# Nanobody design against a Roadblock/LC7 domain protein

The target was a Roadblock/LC7 domain-containing protein from Betaproteobacteria, possibly represented here by just one domain. The site comprised an exposed strand edge, a neighboring loop and nearby helices.

Target sequence: MSAAQLVENAKAQGVILALSPDGTITATGEQSVVDGWLPIIRDNKSGILRALQRERRRTKTLAMLGDDPRLRYAVVVDDASTDPVAVAVGIREVATFELEIPLKYYDALVLLELLEQHSAGVGGDA

Starting nanobody (VHH): EVQLVESGGGLVQPGGSLRLSCAASGFTFSDYWMSWVRQAPGKGLEWVAVIKQDGSRKNYVDSVKGRFTISRDNAKKSLYLQMNSLRAEDTAVYYCARIDEKGGLWIILDSVRGQGTLVTVSS

Here is the predicted structure of the unmutated complex.
């Protein structure tokens, strides 16, 4: 079972998994249900952490687009020193997605140039 | 018999300030990290801020950094949230919550979250 599926299954059973502002996995819910999920969360901790971080990045790209209607795209990178670098991208009215770029090929300026080119005709000619 | 009682909510204009308080009883307050979480209308719970037992470590969700300050007074068993430069998107019910640490995870049980105080930011 994938980590994303575990997070959704926990939610369906009343256990909300999220990242705290300190970066710690949190489980919120009724005591008996949370207690039943703790071993599962512990045994899948790294995968759950990655799934929650990915969703946080995606949500942040959507918030950036919502906050500034002039943006055609948004990019979120939590840590550009990781290998691979996880890059969340939101393109207004088109898609959200994530790239895993090997660190030695990661170039933020090239990435932004490509996004500028590929978003120029999306959502309007102006 | 854990009890957390929030107060200090109200109606404010954008740019205004509020100070939330939380009175704790039924547990050893100084043994626990404490948090503020919020729930906007029709939305799920969102973290706002966390504070270590002795107050030495504080963290905030990005949307409130620089505007909100969490603090605690262990002698008074009280938790506070100073909210400055309020925005319409800060409108929510704010809850005080105890954090239980277990196996490198943080746990917020429904029974150790207060009933909330409403903050409305509107013109």
């Amino acid at each position: 079972m994938s980590a994303a599926q575990l997070v959704e299954n926990a939610k369906a059973q009343g256990v909300i998994l999220a990242l705290s502002p300190d970066g710690t996995i949190t489980a919120t819910g009724e005591q008996s249900v949370v207690d039943g999920w703790l071993p599962i969360i512990r045994d899948n901790k790294s995968g759950i952490l990655r799934a929650l971080q990915r969703e946080r990045r995606r949500t942040k790209t959507l918030a950036m687009l919502g906050d500034d209607p002039r943006l055609r795209y948004a990019v979120v990178v939590d840590d550009a020193s990781t290998d691979p670098v996880a890059v969340a991208v939101g393109i207004r009215e088109v898609a959200t997605f994530e790239l895993e770029i090997p660190l030695k090929y990661y170039d933020a300026l090239v990435l932004l140039e490509l996004l500028e080119q590929h978003s120029a005709g999306v959502g309007g000619d102006a | 018999e854990v009890q957390l009682v929030e107060s200090g909510g109200g109606l404010v204009q954008p740019g205004g300030s509020l100070r939330l308080s939380c009175a704790a009883s039924g547990f050893t307050f100084s043994d626990y990290w404490m948090s503020w979480v919020r729930q906007a209308p029709g939305k799920g719970l969102e973290w706002v801020a966390v504070i270590k037992q002795d107050g030495s470590r504080k963290n905030y969700v990005d949307s409130v950094k620089g505007r909100f300050t969490i603090s605690r007074d262990n002698a008074k068993k009280s938790l506070y949230l100073q909210m400055n430069s309020l925005r319409a998107e800060d409108t929510a019910v704010y809850y005080c919550a105890r954090i239980d640490e277990k196996g490198g995870l943080w746990i917020i049980l429904d029974s150790v979250r207060g009933q909330g105080t409403l903050v409305t930011v509107s013109s």

All structures and binding effects described here were computed, and none was measured. Numbering is sequential along each chain, with no antibody scheme applied.

In the starting model, the binder's CDR3 ran alongside target Ile25 to Gly29, joined by backbone hydrogen bonds, and reached toward helical target residues Val34, Leu38 and Ile41. Binder Trp47, Val50, Arg57 and Asn59 met the target loop around Pro21 and Asp22, while binder Asp62 formed a salt bridge with target Lys60. Each candidate was made by editing the running best and was compared with it.

## CDR3 along the strand and helices

The first candidate carried Ile108→Val. Binder Ile108 had rested against target Thr28 and made backbone hydrogen bonds with target Ala27 and Gly29. The edit was predicted to be neutral and was not kept. Valine preserved the backbone bonds but lost the side-chain contact, suggesting that this contact mattered little.

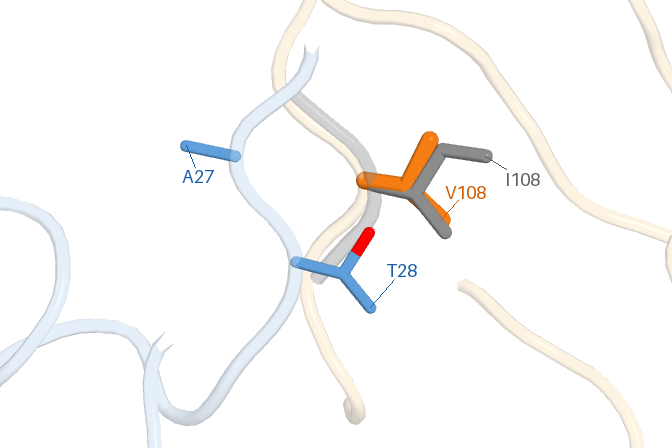
Ile108→Val beside target Ala27 and Thr28, with the old side chain gray, the new one orange and target residues blue. Only one of the repeated predictions is pictured each time, with dashes for its possible hydrogen bonds; some don't hold up in repeat predictions, and the text doesn't count them.

Lys102→Tyr + Asp110→Glu changed a lysine that grazed target Leu38 and an aspartate that lay against target Gly29, bonded backbone to backbone. Predicted affinity was essentially unchanged, so the starting design stayed. Tyrosine contacted target Leu38 and hydrogen-bonded to target Arg42, glutamate kept the aspartate's contacts, and binder Ile108 reached target Thr26. These added contacts brought no evident benefit.

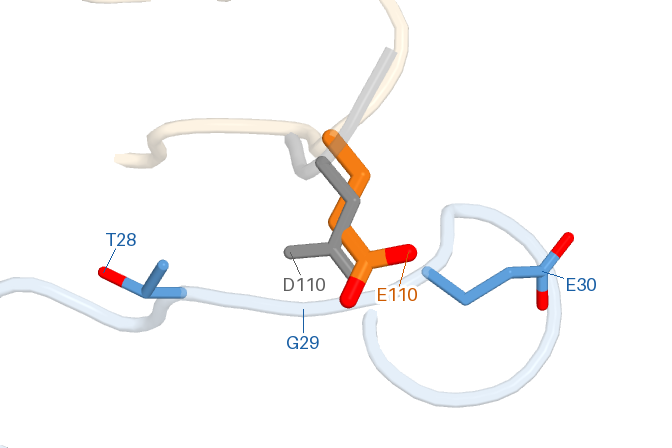
Asp110→Glu near target Thr28, Gly29 and Glu30.

Leu105→Ile altered a side chain lying against target Ile25, Ile41 and Lys45. Predicted affinity increased, and this candidate became the running best. Isoleucine retained target Ile25 and Ile41 and exchanged Lys45 for Leu38 and Arg42. The two isomers are similarly hydrophobic, so branching closer to the backbone probably gave a better fit between strand and helix.

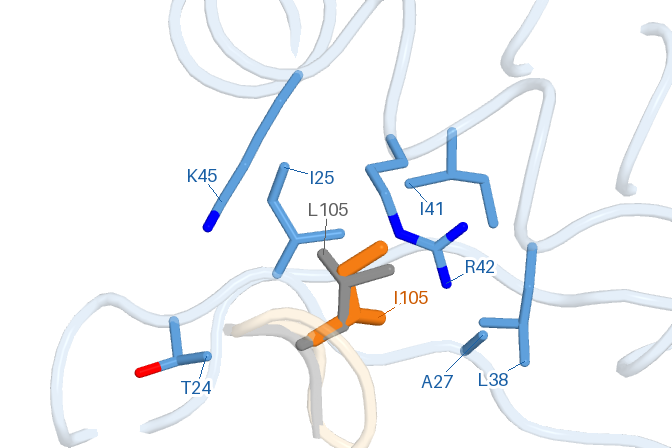
Leu105→Ile among target Ile25, Leu38, Ile41, Arg42 and Lys45.

## The target's Asp22 loop and the adjoining strand

In Asn59→Asp + Trp106→Lys, the original CDR2 asparagine had touched target Pro21 and hydrogen-bonded to target Asp22. The tryptophan had covered target Ser20, Asp22, Thr24 and Thr26, with backbone bonds to target Ile25 and Ala27. Predicted affinity fell sharply, and the pair was discarded.

Lysine kept the backbone bonds and formed a salt bridge with target Asp22, but covered less of the strand. Binder position 59 lost its hydrogen bond, and binder Arg57 its salt bridge. Both the missing ring and the new acid near target Asp22 may have contributed.

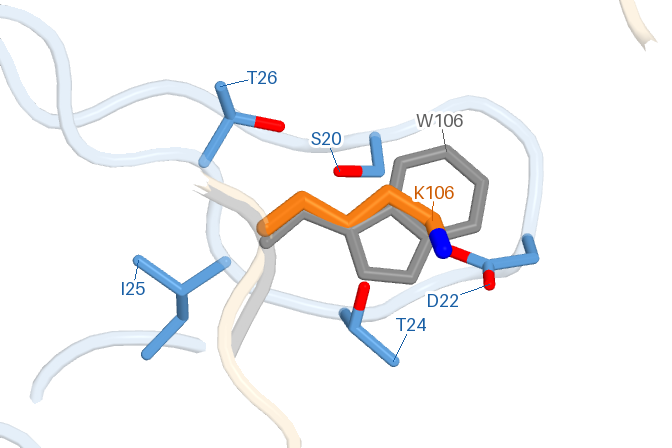
Trp106→Lys with target Ser20, Asp22, Thr24, Ile25 and Thr26.

Ile108→Ser revisited the residue beside target Thr28 whose backbone paired with target Ala27 and Gly29. The edit was computed to be strongly unfavorable and was dropped. No reliable bound arrangement emerged. Since valine had been tolerated, the position probably needed a hydrophobic, beta-branched residue to support the extended backbone.

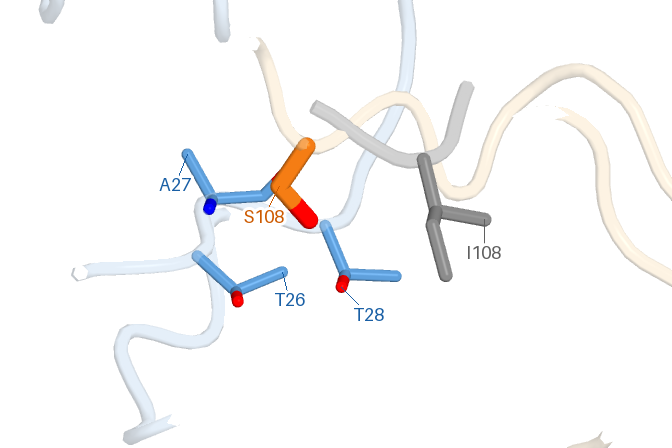
Ile108→Ser, overlaid on the earlier design's pose, beside target Thr26, Ala27 and Thr28.

Ile107→Val shortened a side chain that touched target Val34 and Leu38 in the running best. Predicted affinity held about level, and isoleucine stayed. Valine reached only target Val34, so the contact with Leu38 from this position appeared dispensable.

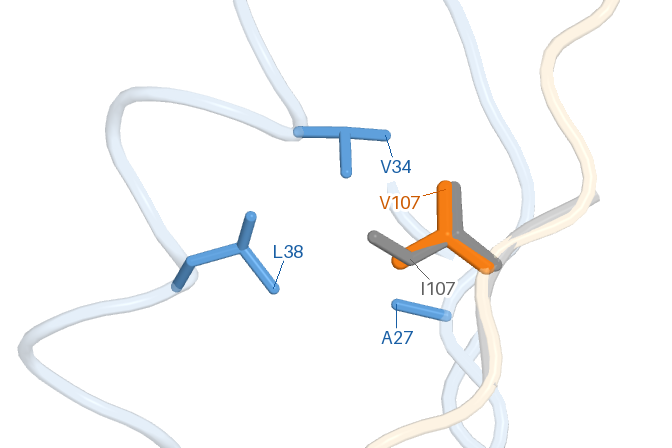
Ile107→Val near target Ala27, Val34 and Leu38.

Ile105→Leu + Trp106→Asn replaced the isoleucine lodged among target Ile25, Leu38, Ile41 and Arg42, and the ring lying across the target's loop and strand. This was a much poorer predicted binder and was set aside.

The binder shifted, leaving leucine against target Ile41 alone. Asparagine kept the backbone pairing and hydrogen-bonded to target Thr24, but binder Arg57 and Asn59 lost their hold on target Asp22. The reversion undid an earlier gain, and removing the ring probably added to the cost.

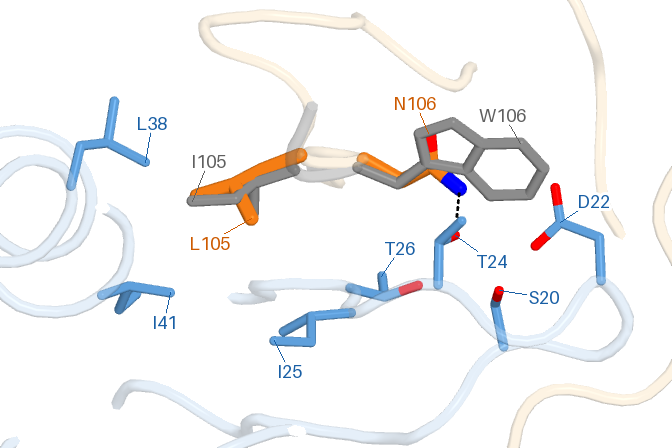
Ile105→Leu + Trp106→Asn with target Asp22, Thr24, Ile25, Thr26, Leu38 and Ile41.

Gly103→Lys + Trp106→Phe changed a glycine in faint contact with target Arg42 and Lys45, along with the tryptophan over target Ser20, Asp22, Thr24 and Thr26. The pair was predicted to be highly deleterious and went no further. The binder could not be placed with confidence. Lysine may have been repelled by the basic target residues, or phenylalanine may have been too small, but the effects could not be separated.

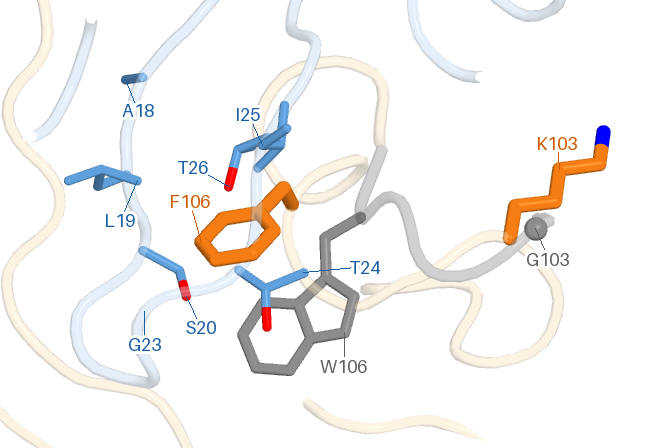
Gly103→Lys + Trp106→Phe, superimposed on the earlier design's pose, with target Ser20, Thr24, Ile25 and Thr26.

## The helical face and the end of the strand

Ile105→Asp + Asp110→Leu edited the isoleucine between the target's strand and helix and the aspartate paired with target Gly29. Predicted affinity decreased greatly, and neither edit was retained. There was no dependable model of the complex. Burying a carboxylate among hydrophobic residues was a plausible cause, although the leucine could also have contributed.

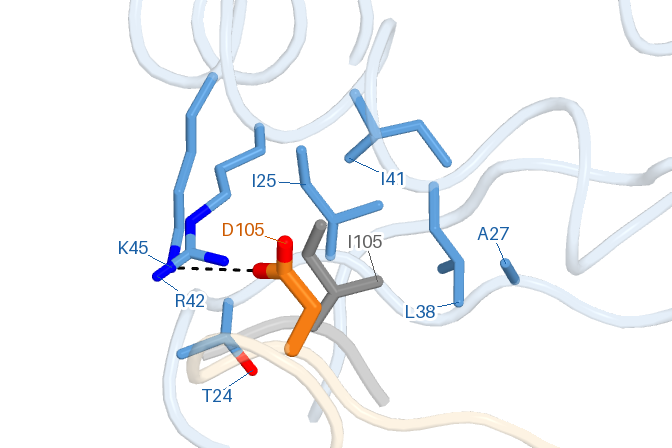
Ile105→Asp with target Ile25, Leu38, Ile41, Arg42 and Lys45.

The next candidate combined Gly104→Glu + Leu109→Ile. The glycine backbone had hydrogen-bonded to target Lys45, and the leucine had leaned on target Gln31 and Val34. The combination was computed to be unfavorable, leaving the running best in place.

Glutamate formed a salt bridge with target Lys45, and isoleucine kept both of leucine's partners. Binder Ile105 lost target Ile25, while binder Asn59 traded packing against target Asp22 for a bond to the backbone of target Pro21. Losing glycine's flexibility may have distorted CDR3, though neither edit was tried alone.

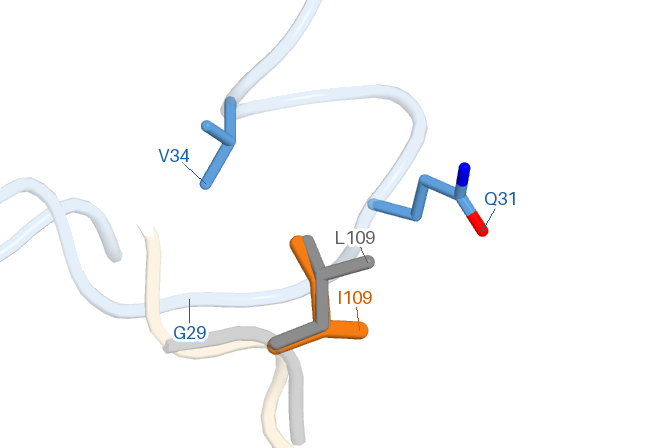
Leu109→Ile beside target Gly29, Gln31 and Val34.

Ile105→Gly removed the side chain that met target Ile25, Leu38, Ile41 and Arg42. Predicted affinity fell steeply, and the edit was rejected. No convincing bound structure was found. Glycine presumably left the hydrophobic patch uncovered and loosened the loop.

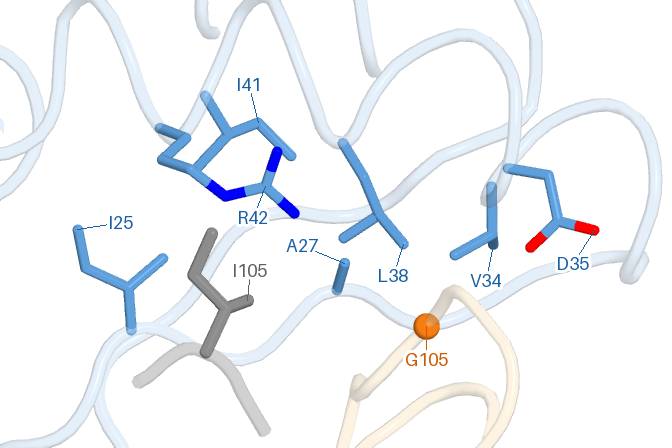
Ile105→Gly, placed on the earlier design's pose, among target Ile25, Leu38, Ile41 and Arg42.

Trp106→Asn + Asp110→Asn changed both ends of the paired segment: the ring beside target Asp22 and Thr24, and the acid at target Gly29. The result was a far poorer predicted binder, which was not carried forward.

The backbone bonds survived. Binder Asn106 hydrogen-bonded to target Thr24, binder Asn110 added target Glu30, and binder Ile108 reached target Thr26. However, binder Arg57 and Asn59 again separated from target Asp22. That loss in both Asn106 candidates suggested that tryptophan helped seat the target loop against CDR2.

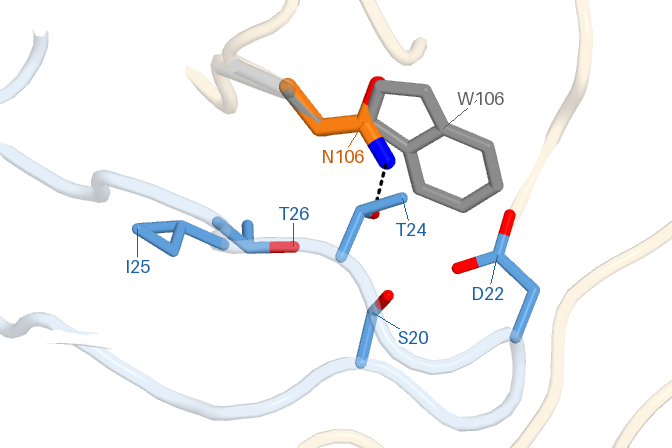
Trp106→Asn with target Ser20, Asp22, Thr24, Ile25 and Thr26.

## Target Arg42, Lys45 and the neighboring surface

Lys102→Asp + Gly103→His replaced two residues at the rim of the interface. The lysine had only brushed target Leu38 and Arg42, and the glycine target Arg42 and Lys45. Predicted affinity rose, and both edits joined Ile105 in the running best.

Aspartate lay against target Leu38 and formed a salt bridge with target Arg42. Histidine rested on that arginine and bonded through its backbone to target Lys45. Binder Ile105 gained target Lys45, while binder Ile107 lost target Val34. Better charge matching and added packing were both likely reasons, but the credit belonged to the pair.

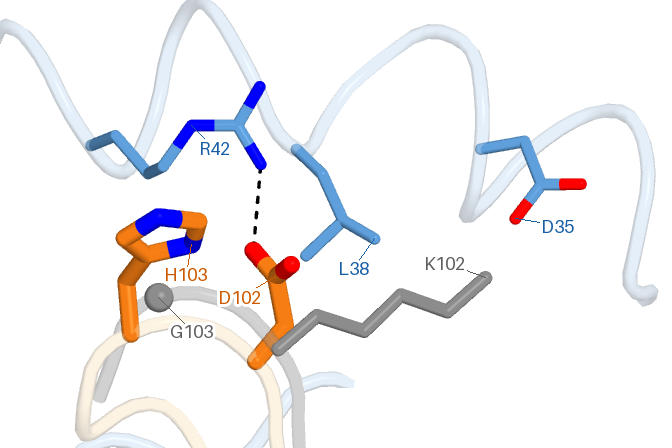
Lys102→Asp + Gly103→His near target Asp35, Leu38 and Arg42.

Ile108→Tyr + Leu109→His put rings in place of aliphatic side chains, the first against target Thr28 and the second against target Gln31 and Val34. The edits were predicted to be strongly deleterious and were not adopted.

Tyrosine kept the backbone bonds and added target Thr26, and histidine added a hydrogen bond to target Asp35, while binder Ile105 lost target Leu38. These contacts did not readily explain so large a decline, though the bulkier groups may have strained the fit of CDR3.

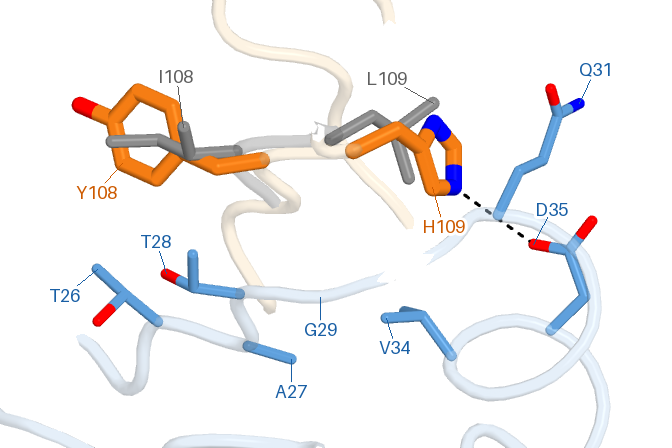
Ile108→Tyr + Leu109→His with target Thr26, Thr28, Gln31, Val34 and Asp35.

Ile105→Asp was then tried alone, at a residue that now touched target Ile25, Leu38, Ile41, Arg42 and Lys45. It was computed to be very unfavorable, and isoleucine remained. The complex could not be modelled reliably. Despite the basic residues nearby, this position apparently required hydrophobic packing, and the same edit could have accounted for the earlier result with Asp110→Leu.

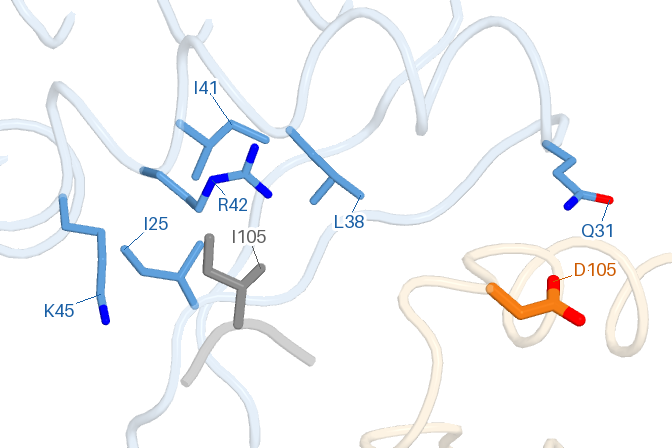
Ile105→Asp, overlaid on the earlier design's pose, among target Ile25, Leu38, Ile41, Arg42 and Lys45.

## The whole interface

The best design overall carried Lys102→Asp + Gly103→His + Leu105→Ile. It was a better predicted binder than the start, and its interface was modelled with moderate confidence.

Final sequence: EVQLVESGGGLVQPGGSLRLSCAASGFTFSDYWMSWVRQAPGKGLEWVAVIKQDGSRKNYVDSVKGRFTISRDNAKKSLYLQMNSLRAEDTAVYYCARIDEDHGIWIILDSVRGQGTLVTVSS

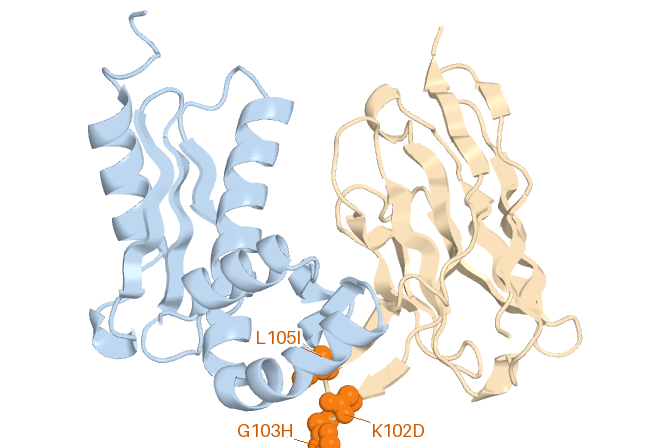
The final complex, with the target pale blue, the binder pale orange and the side chains from Lys102→Asp + Gly103→His + Leu105→Ile as orange spheres.

The predictions favored a CDR3 that paired with the target strand through the backbones of binder positions 106, 108 and 110, with hydrophobic side chains alongside. The clearest preference was at binder position 105, where isoleucine surpassed leucine, and glycine and aspartate fared far worse. Positions 107 and 108 accepted isoleucine or valine, but serine at 108 was strongly disfavored. Every candidate lacking binder Trp106 was a much poorer predicted binder, although each carried a second edit.

At the rim, the predictions favored binder Asp102 and His103 together, facing target Arg42 and Lys45. They also supported keeping binder Gly104, Leu109, an acid at 110 and the CDR2 contacts with target Asp22, though that evidence came only from combined edits. The changes to avoid were small or charged replacements in the hydrophobic center, and rings at both 108 and 109. New hydrogen bonds or salt bridges did not rescue predicted affinity when packing by binder Ile105 or Trp106 was reduced.